The target is a putative pre-16S rRNA nuclease from a Planctomycetota bacterium.

Target sequence: MVIGRTLAIDYGLKRTGLASCDPMGITAQPLPAIVSSSLSDTVVAVLAHVKERQIVRLLIGMPYMPDGREGEQAQNVHLFIDACRKALPDGFDIQHQDERHTTKEAHMLLKETGLKGKKKKAVLDSTAAVIILREFLATNC

Starting minibinder sequence: QKYKGVDVSNMSKKELKKTFMAVLKYAKRLYPKPKAIHFLENKVKPKFMRVLKNESVSKTRLFVRDFIDTIEDPKEFGDDMKGYHQ

Backbone model:
Amino acid sequence: MVIGRTLAIDYGLKRTGLASCDPMGITAQPLPAIVSSSLSDTVVAVLAHVKERQIVRLLIGMPYMPDGREGEQAQNVHLFIDACRKALPDGFDIQHQDERHTTKEAHMLLKETGLKGKKKKAVLDSTAAVIILREFLATNC
Amino acid sequence: QKYKGVDVSNMSKKELKKTFMAVLKYAKRLYPKPKAIHFLENKVKPKFMRVLKNESVSKTRLFVRDFIDTIEDPKEFGDDMKGYHQ
């Protein structure tokens, strides 16, 4: 059963989506995306959230190709995971989750809402992270 | 304020249930909007009962500590439950 605050991360080379839950592990909310091309700067920003929000678990989306293979982006996620693990205490709970369904669901929701321009971009930046976290909380309720 | 100083580290599950129910009653007074009441009664309370039944006393203490901290610190409550304040 999920207890304590989880930070869900949709890592990207230029934009990283974020979501967090309440400490009781019940609801997921979006956080502002990290806009950075620097892996180290992105890790620092994640660690700031870990400290500020008393995060006890990272949940990192794994962007498998449609056929389930790991492409270049999945390799970048593994580098991000390794960097987080080095910067966090030994044994810190870091998990990853297949986000193929999550990404599709996010796009379907945006298509159905009819969001336009700037608002669509803002919603997309952390929408995948929220959906990743909601699935995790529902599976582990 | 009222429950922030409560030490749960040595409480039994019976004591934790009593404490949770008291804090829940207090939280409803602090956050009386219908959405907050719904969240507390239909999301938080059922999850606490599942934790109480199915998890260790240590995890149950953590849940109650986290609940107290969320409602007693307006910053923590606001960040975690923004949609339920409206």

All structures and binding effects described here are predicted by computation, and none is measured in a laboratory.

## Candidate 1: N54Y + D80E

N54Y + D80E is predicted to diminish binding sharply compared with the starting design, our first reference. Binder N54, in helix 2, only grazes target M1, and binder D80, in helix 4, brushes target T27 and Q29. Both side chains grow, and the binder can no longer be placed reliably. Such faint original contacts do not explain so large a loss, and neither swap is kept.

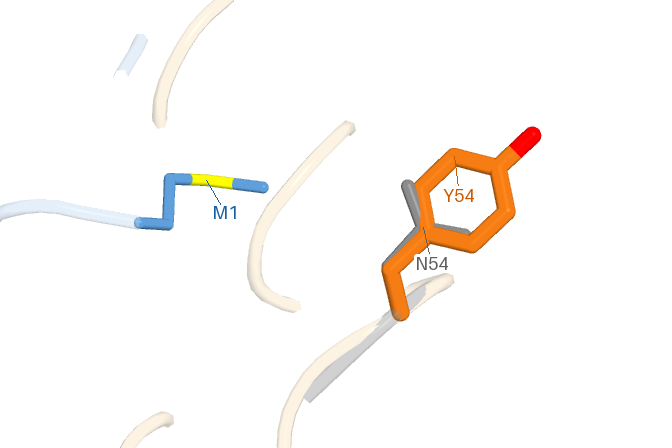
N54Y overlaid on the earlier pose near target M1, with the old side chain gray, the new one orange and the target blue. In every panel, a dashed line is a polar contact in that particular model; the text counts only contacts that most of the models share.

## Candidate 2: K47I + E76W

K47I + E76W is also predicted to diminish binding greatly. In the reference, binder K47 hydrogen-bonds to the backbone of target V2, M24 and G25 while lying against target I26, and binder E76 forms a salt bridge with target R5. Isoleucine cannot make those side-chain hydrogen bonds, and tryptophan has no charge to offer arginine. Either loss could explain why no convincing pose emerges. The reference stays.

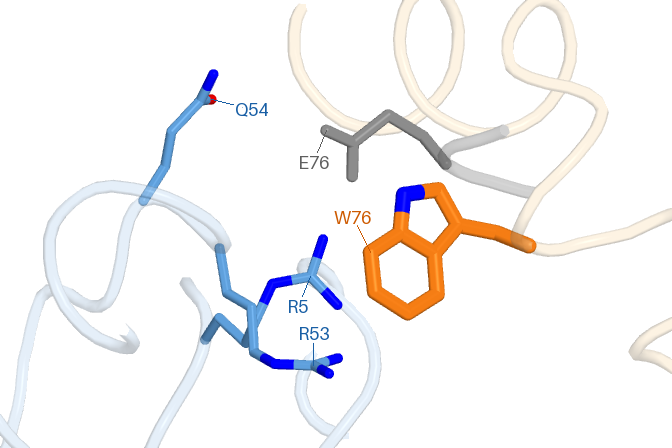
E76W superimposed on the earlier pose, with target R5, R53 and Q54.

## Candidate 3: L62R + D73N

Together, L62R + D73N are predicted to boost binding. Binder L62, in helix 3, rests on target I3, whereas the arginine hardly reaches it. Binder loop position 73 has no stable contact before or after. The gains appear elsewhere: binder E76 makes a backbone hydrogen bond to target Q29, and binder F77 settles against target D22. The benefit may therefore be indirect, through the seating of helix 4. Both swaps enter the new reference.

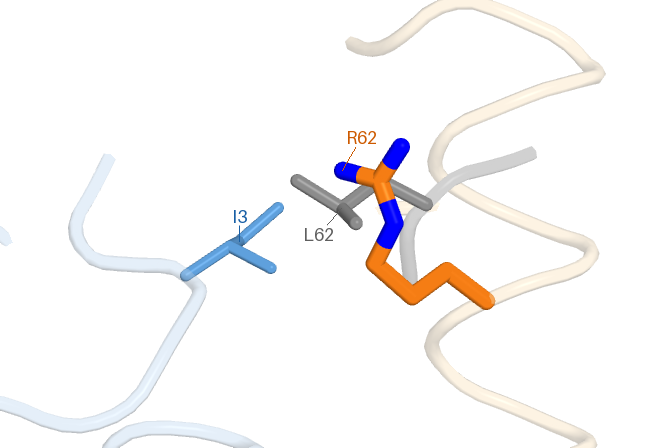
L62R beside target I3.

## Candidate 4: D66N + D79E

The prediction for D66N + D79E is a boost in binding. Binder N66 keeps the aspartate's packing against target P23 and adds a hydrogen bond to its backbone, plausibly because an amide can donate to a carbonyl where a carboxylate cannot. Binder position 79, previously without a lasting contact, gains a backbone hydrogen bond to target Q29.

The pose shifts too. Binder K43 meets target I26, binder N54 meets target M1, and binder E55 hydrogen-bonds to that methionine's backbone. Binder K47 leaves target M1, and the contacts gained in candidate 3 disappear. Neither swap can take sole credit, and both are carried forward.

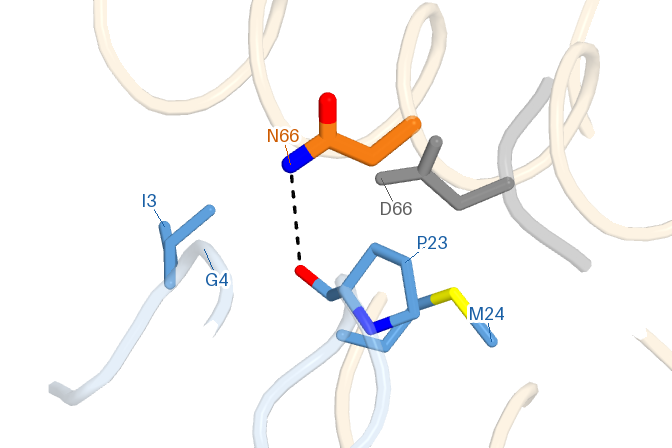
D66N with target I3, G4, P23 and M24.

## Candidate 5: K59E + Y84F

Adding K59E + Y84F is predicted to diminish binding. Binder K59 only skims target M1 and I3, while the glutamate packs against target V2 and I3 and hydrogen-bonds to the latter's backbone. Binder position 84 has no steady partner in either model. Elsewhere, binder K47 picks up target C141 and binder N54 loses target M1. The contacts look richer and do not account for the decline, and the pair is dropped.

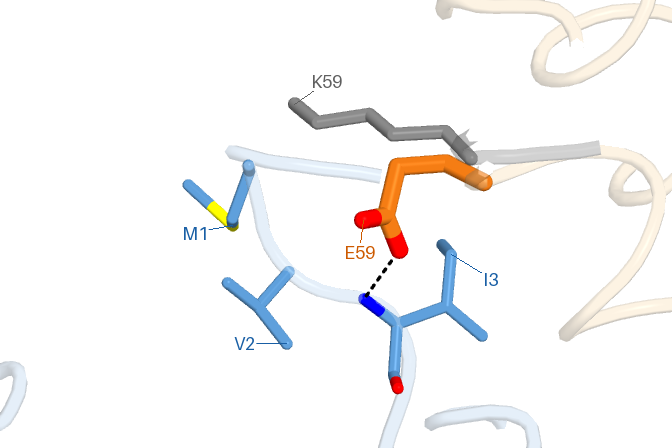
K59E alongside target M1, V2 and I3.

## Candidate 6: K33S + K45G

K33S + K45G is predicted to boost binding. Neither binder position, 33 in a loop or 45 in helix 2, touches the target consistently before or after. What changes is that binder E76 now packs against target R5. Removing two lysines lowers the binder's positive charge and might alter how its helices settle, but the contacts leave the cause open. This candidate becomes the reference.

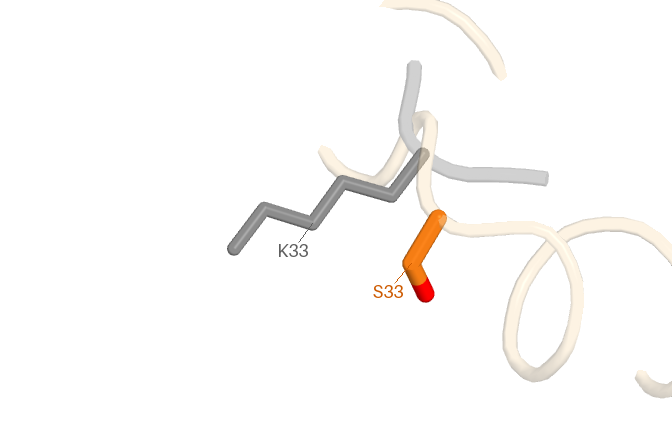
K33S, with no target residue near enough to show.

## Candidate 7: D80L + H85E

With D80L + H85E, predicted binding is essentially unchanged. By now binder D80 forms a salt bridge with target R5, packs against target D22 and makes a backbone hydrogen bond to target T27. Leucine retains only the packing. Binder H85 loses its contact with target T27 on becoming glutamate, and binder E76 stops packing against target R5. These interactions seem dispensable here, unless the swaps offset each other. The reference stands.

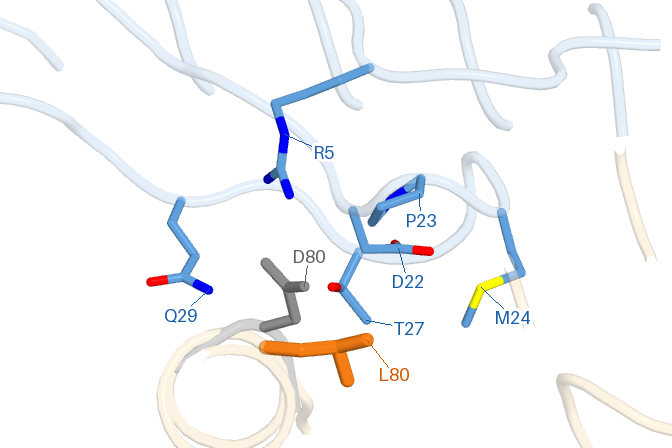
D80L among target R5, D22, P23, M24, T27 and Q29.

## Candidate 8: F39L + F67W

The swaps F39L + F67W are predicted to diminish binding. Binder F39 covers target I26 and T27, which the smaller leucine scarcely reaches. At binder position 67, tryptophan lies on target M24 as phenylalanine does. The pose moves, bringing binder F77 onto target D22 and M24, while binder E76 loses its packing on target R5 and binder D80 parts from target R5 and D22. Lost hydrophobic coverage or added bulk could be responsible, and neither swap is retained.

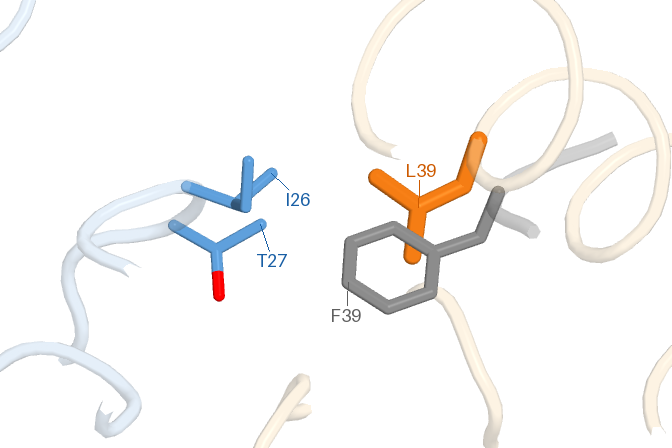
F39L next to target I26 and T27.

## Candidate 9: D80R + Y84H

D80R + Y84H is predicted to diminish binding severely. In the current reference, binder Y84 shares a backbone-to-backbone hydrogen bond with target A28 and nestles against target P30, V130 and R134. Histidine offers that patch a smaller, more polar ring. Meanwhile, arginine at binder position 80 puts a positive charge where aspartate pairs with target R5. Repulsion is a reasonable guess, since neutral leucine is tolerated there, but there is no dependable pose to check. Both swaps are discarded.

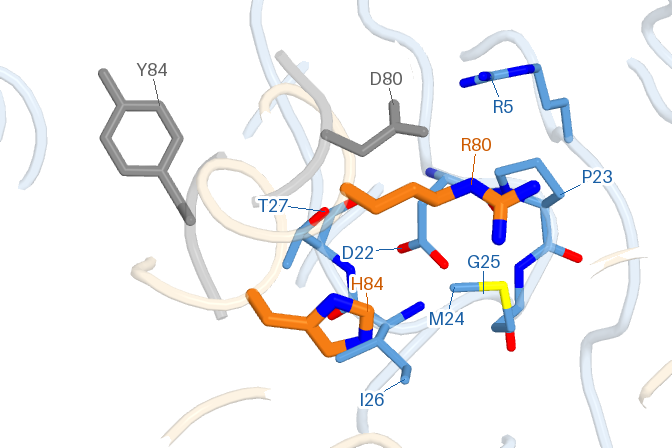
D80R + Y84H laid over the earlier pose, with target R5 and the stretch from D22 to T27.

## Candidate 10: R50Y + N54Y

Predicted binding is greatly diminished by R50Y + N54Y. Binder R50 and N54, a turn apart on helix 2, both lean on target M1. Two rigid rings may crowd the target's N-terminus, although the new pose is too uncertain to show this. N54Y also features in candidate 1, which makes it suspect without isolating it. The reference is unchanged.

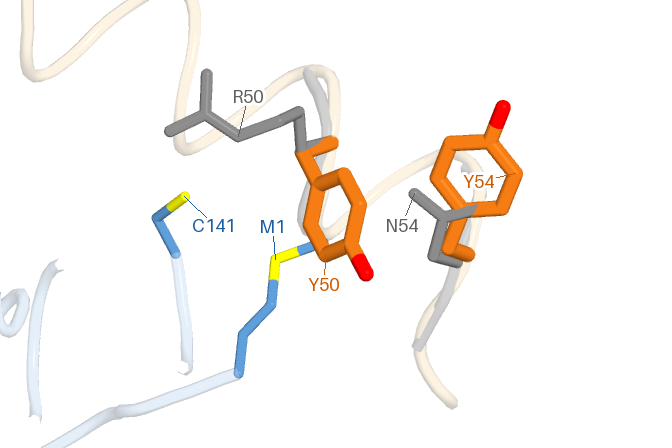
R50Y + N54Y placed on the earlier pose, near target M1 and C141.

## Candidate 11: V51I + E79D

V51I + E79D is predicted to diminish binding. Binder V51 contacts target I3, and isoleucine extends that contact to target M1. Shortening binder E79 back to aspartate, however, reduces its backbone hydrogen bond with target Q29 to a glancing touch. This agrees with candidate 4 in suggesting a preference for glutamate, though the extra bulk at binder position 51 could also cost something. Neither swap goes forward.

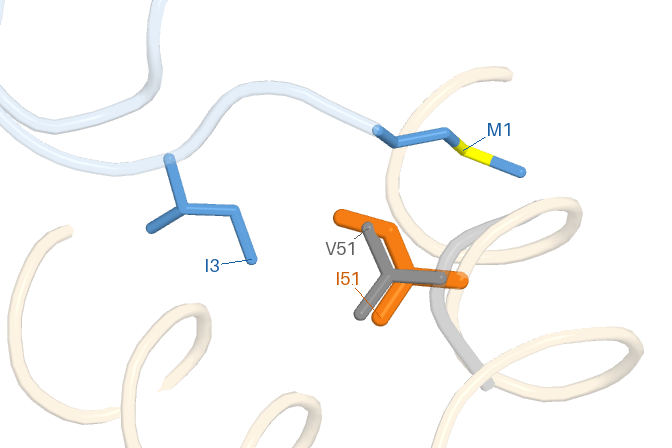
V51I against target M1 and I3.

## Candidate 12: V44W + Y84F

Introducing V44W + Y84F is predicted to diminish binding steeply. Binder V44 sits against target I26, as do binder F39, K43 and K47, so there may be little room for tryptophan. Y84F removes only a hydroxyl from the ring lying on target P30, V130 and R134. Crowding seems the likelier cause, but no reliable placement results, and Y84F also accompanies the decline in candidate 5. The reference holds.

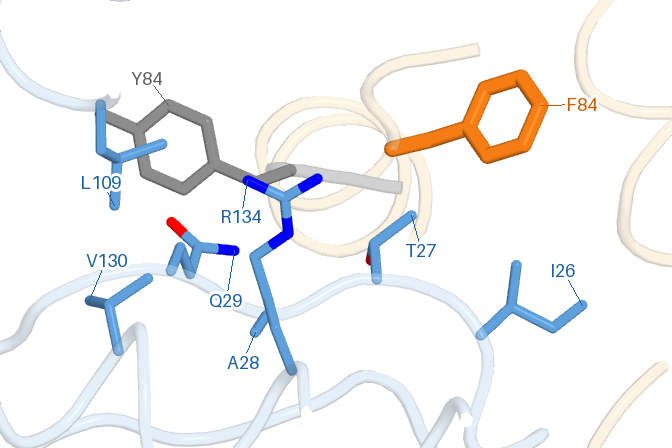
Y84F mapped onto the earlier pose, with target I26 to Q29, L109, V130 and R134.

## Candidate 13: E76Q + Y84L

E76Q + Y84L leaves predicted binding about level. Binder Q76 still packs against target R5, without the salt bridge. Binder L84 gives up the tyrosine's contacts and touches target T27 instead. Its neighbors appear to compensate: binder G83 takes over the backbone pairing with target A28, and binder H85 reaches target R134. The tail seems able to lie in more than one way, but the swaps are not adopted.

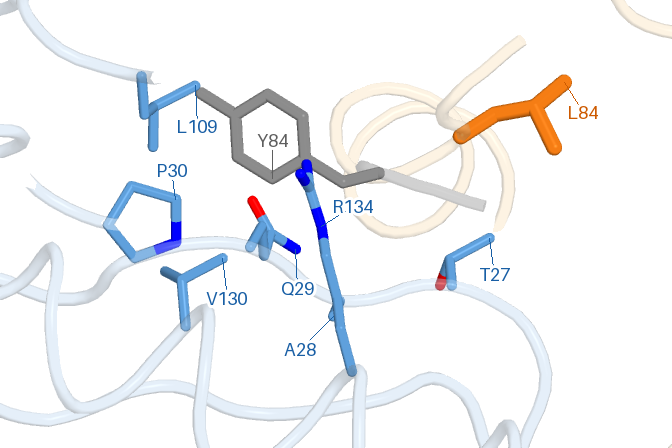
Y84L with target T27 to P30, L109, V130 and R134.

## Candidate 14: V44I + R50K

V44I + R50K is predicted to diminish binding drastically. Binder V44, on target I26, gains just one carbon, and binder R50, on target M1, keeps its charge as lysine, yet the binder's placement becomes uncertain. Read with candidates 10 and 12, this could reflect a tight space at position 44, a need for arginine's shape at position 50, or both. The reference keeps its valine and arginine.

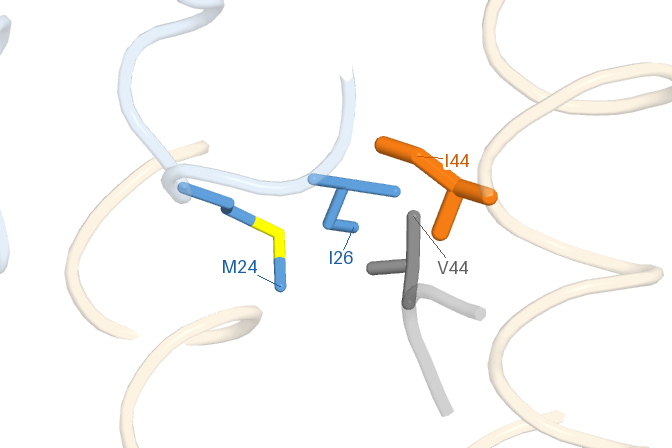
V44I near target M24 and I26.

## Candidate 15: F63D + D80N

For F63D + D80N, the prediction is strongly diminished binding, with no trustworthy pose. Binder F63 spans target I3 and M24, so aspartate replaces a hydrophobic ring with a charge that is costly to bury. D80N removes the charge paired with target R5. Because candidate 7 tolerates losing that charge, F63D is the more probable cause, though it is not tested alone. Both swaps are set aside.

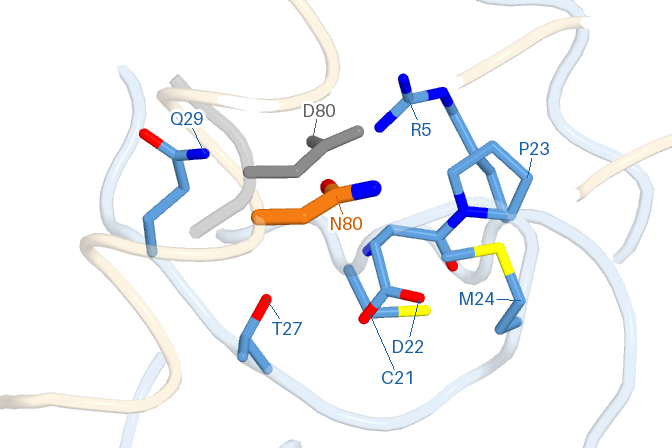
D80N overlaid on the earlier pose, with target R5, C21 to M24, T27 and Q29.

## Candidate 16: E55A + H85K

E55A + H85K makes no appreciable difference to predicted binding. Alanine loses binder E55's packing and backbone hydrogen bond with target M1, and binder N54 lets go of that methionine too. Binder position 85 trades its contact with target T27 for a faint one with target R134. These peripheral contacts apparently contribute little, and the reference remains.

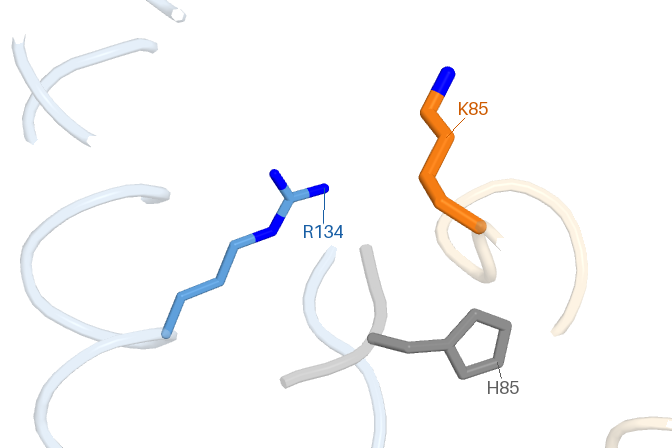
H85K near target R134, with the old binder superimposed on the new pose.

## The resulting design

The best design overall is candidate 6, which carries K33S + K45G + L62R + D66N + D73N + D79E. Together these swaps are predicted to boost binding greatly over the start, and the interface is modelled with confidence.

Final sequence: QKYKGVDVSNMSKKELKKTFMAVLKYAKRLYPSPKAIHFLENKVGPKFMRVLKNESVSKTRRFVRNFIDTIENPKEFGEDMKGYHQ

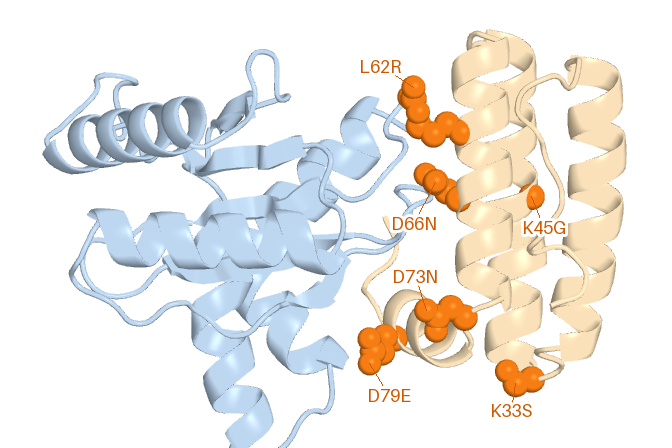
The whole final complex, with the target pale blue, the binder pale orange and side chains that differ from the start as orange spheres.

## What this target wants

The predictions favor a binder whose helices 2 and 3 cover target I3, M24 and I26 with closely fitted hydrophobic side chains. That means phenylalanine at binder positions 39, 63 and 67, and compact valine at 44 and 51. They also favor hydrogen-bond donors for the target's exposed loop backbone: binder K47 for target V2, M24 and G25, and binder N66 for target P23. Binder R50 against target M1 and binder E79 at target Q29 look worth keeping, as do the binder's S33, G45, R62 and N73, whose contribution may be indirect.

The edges appear more forgiving. Binder E76 and D80 pair with target R5, but either can be neutral in some combinations, and binder positions 55, 84 and 85 accept certain replacements with little predicted change.

The predictions disfavor extra bulk at binder position 44, tyrosines at 50 and 54, a charge at 63, a positive residue at 80 facing target R5, and hydrophobic replacement of K47 and E76 together. Since every swap arrives in a pair, these single-position preferences remain inferences.